# Single substitutions in a minibinder against a Flavobacteriales dehydratase

The target is 3-hydroxymyristoyl/3-hydroxydecanoyl-(acyl carrier protein) dehydratase from Flavobacteriales.

Target sequence: MEIKEDQLINIHNFLPHREPMLMADYILELTKEKVVTSFEIKEDNVFVHNNELAEAGLIENLAQTCSSILGQSFFENPEADTKVIGFITNIKKIELFGLPKTGDKIISKASLISQYENVCHIFCETFNHDELLIRAEINLFIQEVKS

Starting minibinder sequence: MTEEELLRQLQYTATLLGLANQMAENGFGARSLELPQASAEFMFERPGVPEPLRQETRRQFAALIAEVKRRAQ

Computed backbone of the complex, before any changes:
Amino acid sequence: MEIKEDQLINIHNFLPHREPMLMADYILELTKEKVVTSFEIKEDNVFVHNNELAEAGLIENLAQTCSSILGQSFFENPEADTKVIGFITNIKKIELFGLPKTGDKIISKASLISQYENVCHIFCETFNHDELLIRAEINLFIQEVKS
Amino acid sequence: MTEEELLRQLQYTATLLGLANQMAENGFGARSLELPQASAEFMFERPGVPEPLRQETRRQFAALIAEVKRRAQ
Repeated sequence: MEIKEDQLINIHNFLPHREPMLMADYILELTKEKVVTSFEIKEDNVFVHNNELAEAGLIENLAQTCSSILGQSFFENPEADTKVIGFITNIKKIELFGLPKTGDKIISKASLISQYENVCHIFCETFNHDELLIRAEINLFIQEVKS
Repeated sequence: MTEEELLRQLQYTATLLGLANQMAENGFGARSLELPQASAEFMFERPGVPEPLRQETRRQFAALIAEVKRRAQ
């Protein structure tokens, strides 16, 4: 399913996280192999200090974006007997280029590199406008949960 | 504290510790880990947080930060 930009979807339907640890606002694009999210940096965010989102906040936003690749089961069939969720097992190859400030709207993109059995390997990047802030590779462990 | 609030607190703690461990594994220094640690302290100053959870969280952060500082020497 591909979501057009003018049909924003609230992230609450794709992730179990809730405030204050929710680090993604909307899904802008979602396919079987790709997800794009947006997140506004607000002054009261737990990772904001001196009007800047710390690297920990960027990494958590990227992690939640990666996990939402698998959230389609929550959205497309909320009444299904089983749902698929991803737990992050590790994050690697982190390259940090900059940090956003309060008021910025960051765009995170996650793309599936490969999947074998219950493990997904995902490439992730976060942008502030056209400027790359961070990139990494993340491994998810897929778990089926019964509703 | 309700059961739902306790579970949410446990989730926050696990997220912060997991984040700090991943940052340490990726070469971030002690200064970078101080933000997740401070976030945990802020969240644990609320009434009703179980003392064993606070103490274990503090212990794990301190151990991780000490290890990162040791590696930087």

Every structure here is predicted, and every binding outcome is inferred from those structures rather than measured.

## Y12F

Y12F, in the binder's first helix, gives a poorer predicted binder than the starting design, which remains the incumbent, the best design so far. Tyr12 hydrogen-bonds to the backbone of target Glu19 and rests against target Met21, whereas the variant cannot be placed reliably. Phenylalanine lacks only the hydroxyl, suggesting that polarity matters here.

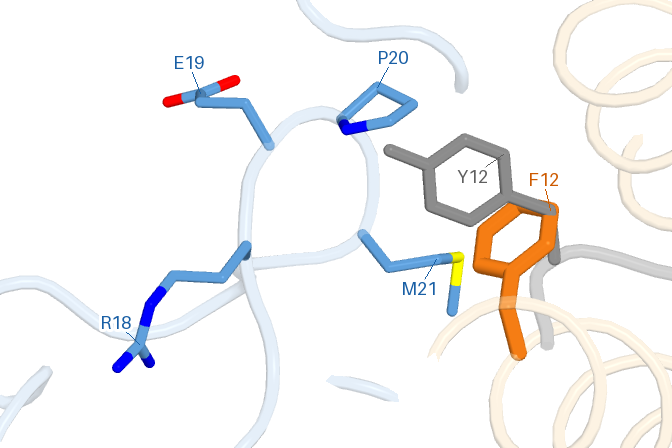
Y12F near target Glu19 and Met21, with the old side chain gray, the new one orange and target residues blue. Dashes in these pictures mark polar contacts in a single prediction; only those that persist from model to model count as bonds in the text.

## Q22Y

Q22Y, also in helix 1, is predicted to diminish binding and is dropped. Gln22 lies against target Asn90 and Ile91 and hydrogen-bonds to the Ile91 backbone. With tyrosine the binding mode becomes uncertain, perhaps because a rigid ring cannot reproduce the slender amide's approach.

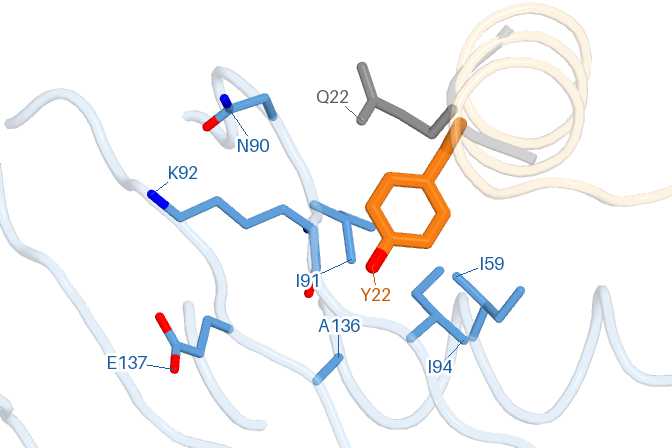
Q22Y, overlaid on the earlier pose, beside target Asn90 and Ile91.

## S32A

The helix 2 variant S32A is predicted to bind worse, so serine stays. Its hydroxyl hydrogen-bonds to target Glu55, which alanine's methyl cannot do. That loss may explain why the variant has no dependable placement.

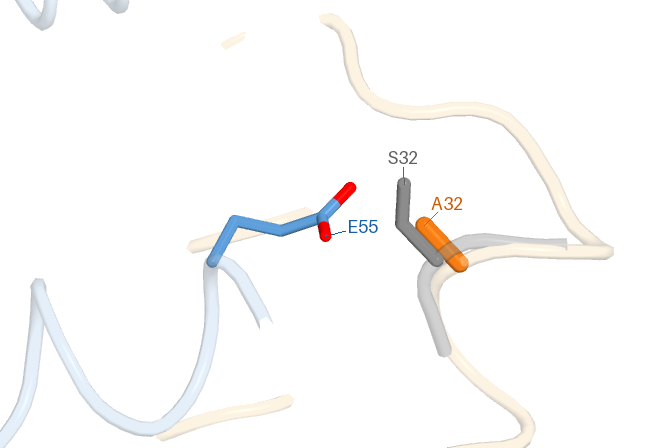
S32A, overlaid on the earlier pose, beside target Glu55.

## F42K

F42K, in helix 2, is expected to enhance affinity and becomes the incumbent. Phe42 makes no consistent contact, but lysine hydrogen-bonds to the backbones of target Asn45 and Val48 and leans on Val46. Its long, amine-tipped chain appears well suited to reaching this loop's carbonyls. Binder Leu35 also gains a backbone hydrogen bond to target His49, and binder Ser39 meets target Val46 and Phe47, although binder Ser32 loses its packing against target Glu55.

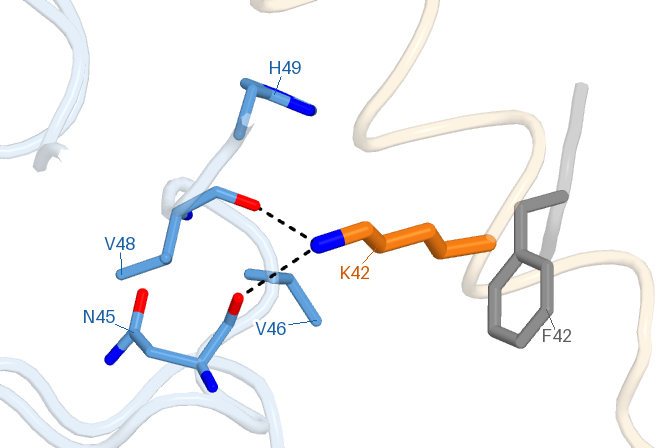
F42K with target Asn45, Val46, Val48 and His49.

## N26L

In helix 1, N26L is predicted to be harmful and is discarded. Asn26 hydrogen-bonds to the backbone of target Ile91 and touches Ile94. Leucine touches both but forfeits the bond, and binder Gln22 loses contact with target Asn90. Nonpolar contact seems a poor exchange for the amide's bond.

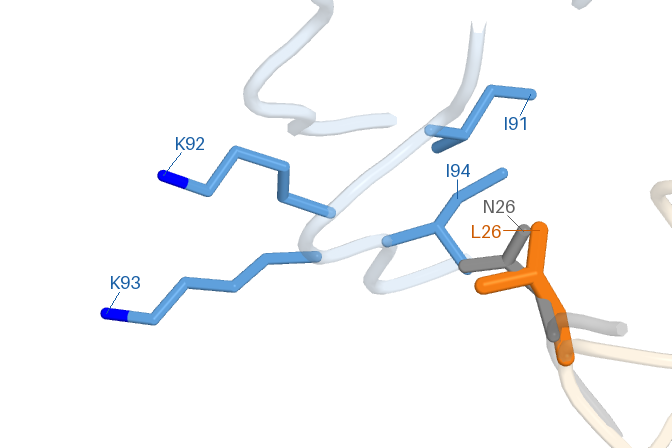
N26L beside target Ile91 and Ile94.

## A38R

A38R, in helix 2, is predicted to be harmless but no improvement, leaving the incumbent in place. Alanine only grazes target His49, while arginine lies against it. The added contact brings no evident benefit.

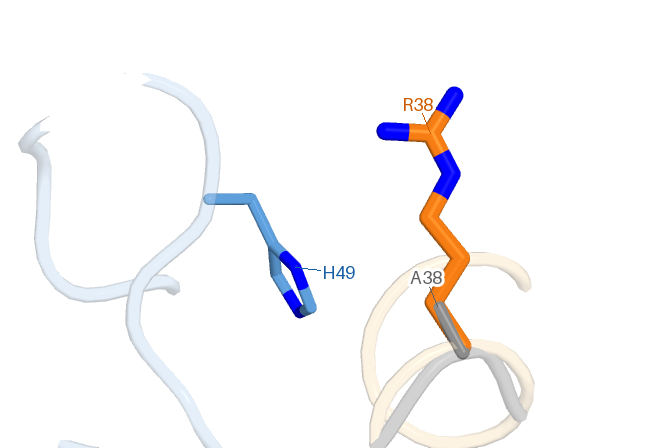
A38R beside target His49.

## N26E

The N26E variant is a poorer predicted binder, and asparagine is retained. Glutamate contacts target Lys92 and Ile94, and its hydrogen bond goes to the backbone of Lys93 instead of Ile91. Taken with N26L, this suggests that the particular bond to Ile91 matters, possibly requiring a donor that a carboxylate lacks.

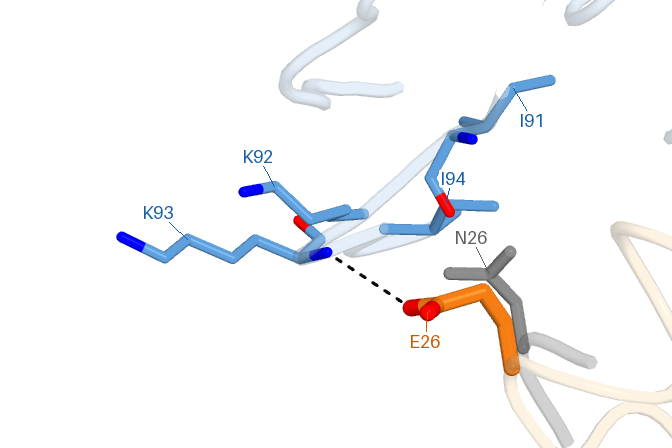
N26E with target Ile91, Lys92, Lys93 and Ile94.

## F28L

F28L, in the loop between the binder's first two helices, is expected to reduce affinity and is not kept. The phenyl ring rests on target Glu55 and Ile94, whereas leucine finds no lasting partner, probably for lack of reach. Binder Ser39 also loses contact with target Val46.

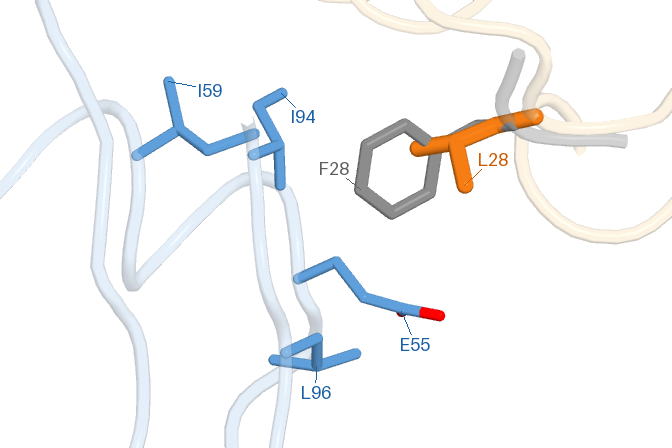
F28L among target Glu55, Ile59, Ile94 and Leu96.

## K42M

With K42M the design is predicted to bind worse, so lysine stays. Methionine keeps neither the hydrogen bonds to target Asn45 and Val48 nor the contact with Val46, and the bond from binder Leu35 to target His49 disappears. Length without the amine appears insufficient in this incumbent.

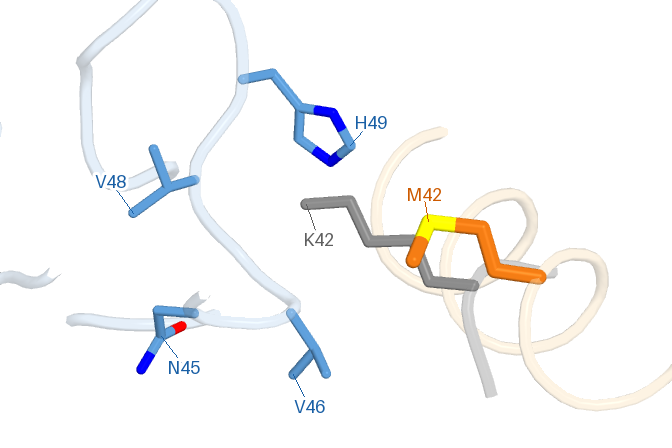
K42M near target Asn45, Val46 and Val48.

## Q22G

Q22G is predicted to diminish binding sharply and is rejected. Glycine removes the side chain that engages target Asn90 and Ile91, and the complex can no longer be modelled with confidence. Its flexibility may also weaken helix 1.

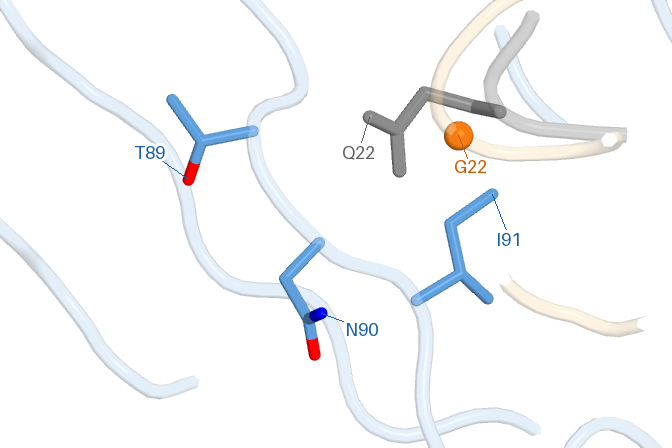
Q22G beside target Thr89, Asn90 and Ile91.

## P52D

Predicted binding is essentially unchanged by P52D, in helix 3, and the incumbent stands. Neither residue holds a contact with the target, which fits the neutral result. A new contact between binder Tyr12 and target His17 makes no apparent difference.

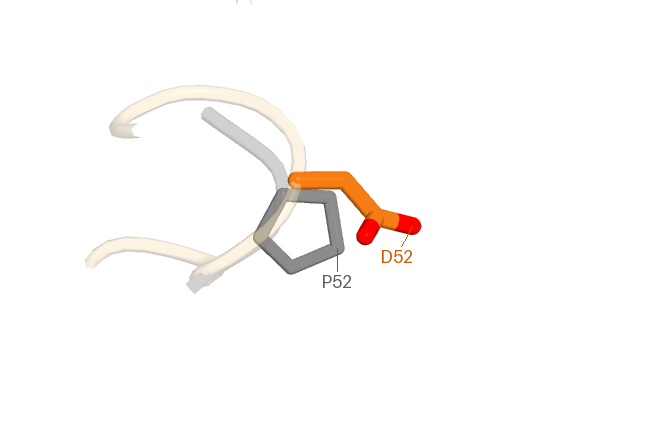
P52D, with no target residue close enough to be drawn.

## K42L

K42L yields a poorer predicted binder and is set aside. Like methionine, leucine cannot supply lysine's hydrogen bonds and fails to engage the target loop. Binder Leu35 also loses its bond to target His49, and binder Ser39 and Met43 lose contact with target Val46 and Met21, respectively. In this incumbent, lysine may help seat much of helix 2.

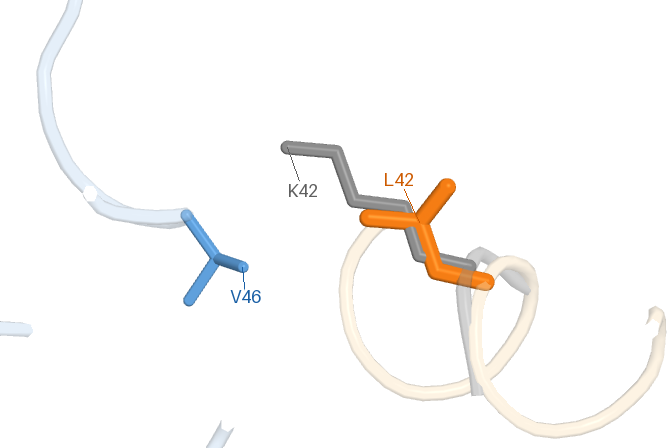
K42L near target Val46, with the old binder overlaid on the new pose.

## Y12D

Y12D is predicted to boost binding and joins F42K in the incumbent. In the preceding design, Tyr12 hydrogen-bonds to the backbone of target Arg18 and touches Pro20 and Met21. Aspartate keeps only the Met21 contact, and binder Lys42 loses its bond to target Asn45, so the contacts do not explain the gain. Attraction to nearby target Arg18 is possible, and a preference for polarity would also fit Y12F.

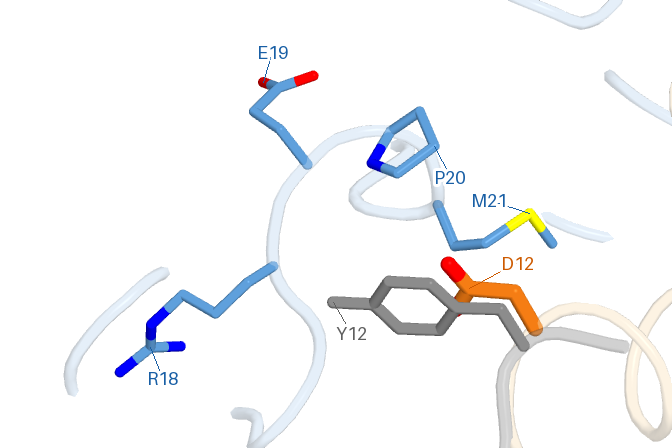
Y12D with target Arg18, Pro20 and Met21.

## M23Y

The helix 1 substitution M23Y makes a far poorer predicted binder and is abandoned. Met23 nestles against target Ala56 and Ile59, while the tyrosine variant has no trustworthy docked arrangement. This nonpolar patch probably accommodates a flexible chain more readily than a bulky ring with a polar tip.

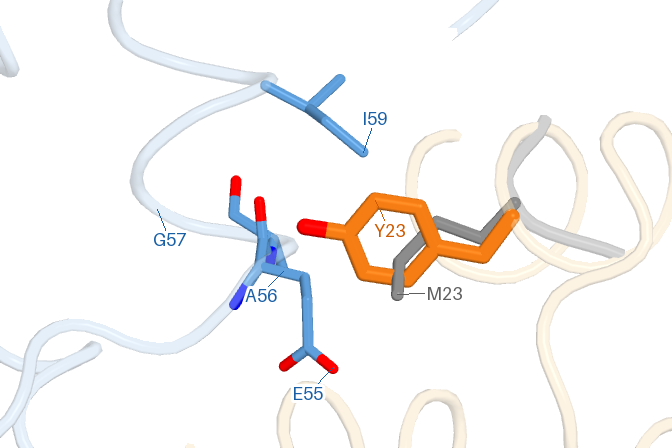
M23Y, overlaid on the earlier pose, near target Ala56 and Ile59.

## P47V

P47V, in helix 2, is expected to enhance affinity greatly and is carried forward. Proline has no persistent contact, whereas valine meets target Pro20. Binder Arg46 gains a hydrogen bond to the backbone of target Asp44, and binder Lys42 reaches target His49. Meanwhile, binder Phe28 and Met43 lose contact with target Ile59 and Met21, respectively, and binder Ser32 loses its bond to target Glu55. Besides adding nonpolar contact, replacing proline restores a backbone NH, which may let the helix settle differently.

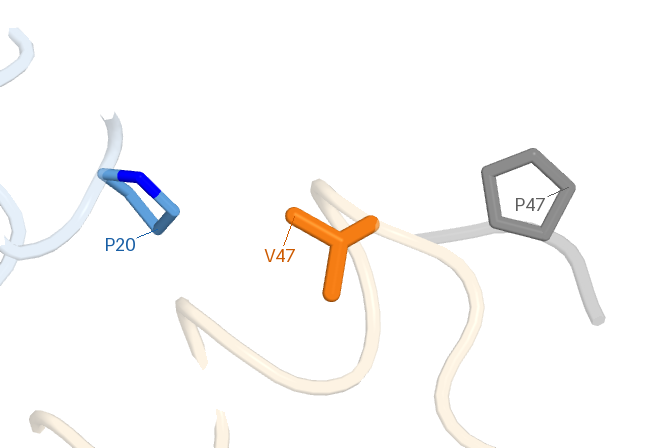
P47V beside target Pro20, with the old binder overlaid on the new pose.

## K42I

The K42I variant is predicted to bind about as well as the incumbent, which keeps lysine. Isoleucine gives up the bond to target Val48 and the contact with His49, but still touches Val46, unlike methionine or leucine earlier. That packing may suffice, or the design may depend less on lysine now that it carries Y12D and P47V.

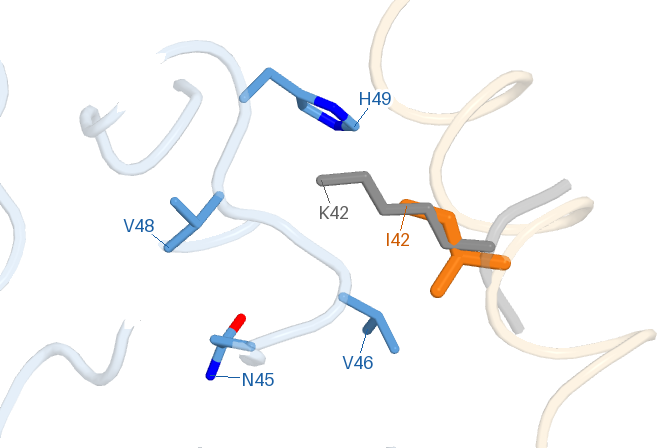
K42I near target Val46, Val48 and His49.

## P36L

P36L, in helix 2, is predicted to be helpful and enters the incumbent. Proline touches only target Ala56, while leucine spans both Ala56 and Phe47. Binder Ser32 and Phe28 recover their respective interactions with target Glu55 and Ile59, and binder Leu19 shifts from target Glu60 to Ala56. Leucine plausibly fills this hydrophobic patch more fully while favoring a regular helix.

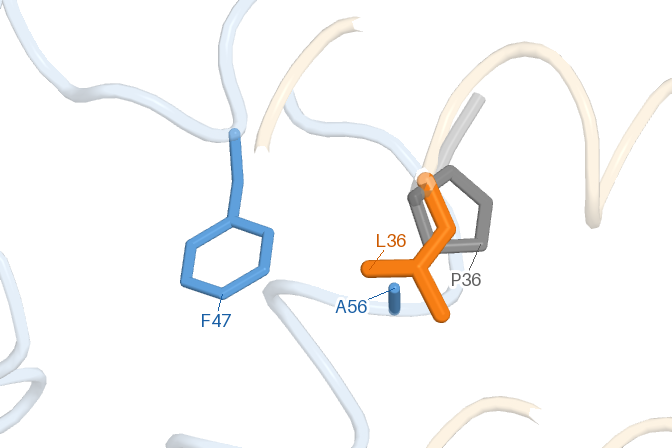
P36L beside target Phe47 and Ala56.

## S39T

Expected affinity is about the same with S39T, in helix 2, so serine remains. Both residues hydrogen-bond to target His49 and the Val46 backbone and touch Phe47. Threonine adds packing against Val46, and binder Leu19 moves from target Ala56 back to Glu60. The shared hydroxyl probably makes the two interchangeable.

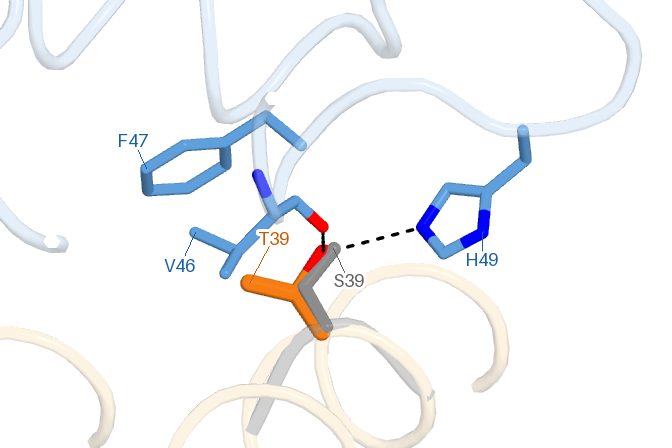
S39T with target Val46, Phe47 and His49.

## The final design and what the target favors

The best design overall combines F42K, Y12D, P47V and P36L. It is predicted to bind far better than the start, and its interface is modelled with confidence.

Final sequence: MTEEELLRQLQDTATLLGLANQMAENGFGARSLELLQASAEKMFERVGVPEPLRQETRRQFAALIAEVKRRAQ

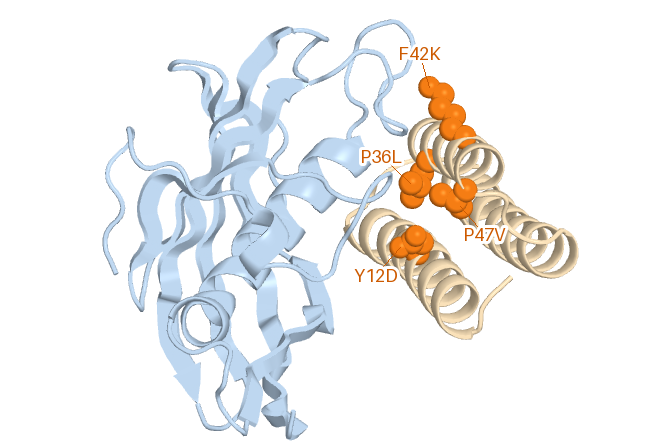
The final complex, with the target pale blue, the binder pale orange and the side chains changed by Y12D, P36L, F42K and P47V as orange spheres.

The predictions favor a hydrophobic center, in which binder Leu19, Met23, Phe28 and Leu36 cover target Phe47, Ala56, Ile59 and Ile94. A flexible chain suits position 23, an aromatic ring suits 28, and aliphatic residues are preferred to proline at 36 and at 47, where valine reaches target Pro20.

Around this center, they favor polar side chains: amides at binder positions 22 and 26 for the backbone of target Ile91, a hydroxyl at 32 for target Glu55, and serine or threonine at 39 for target Val46 and His49. Binder position 42 does well with lysine directed at the target's loop backbone, although isoleucine is tolerated in a later design. At position 12, near target Arg18 and Met21, aspartate is the best of the residues tried.

The models disfavor tyrosine at binder position 23 and glycine at 22 most strongly. They also argue against tyrosine at 22, phenylalanine at 12, leucine or glutamate at 26, leucine at 28, alanine at 32, and side chains at 42 that lose touch with the target loop.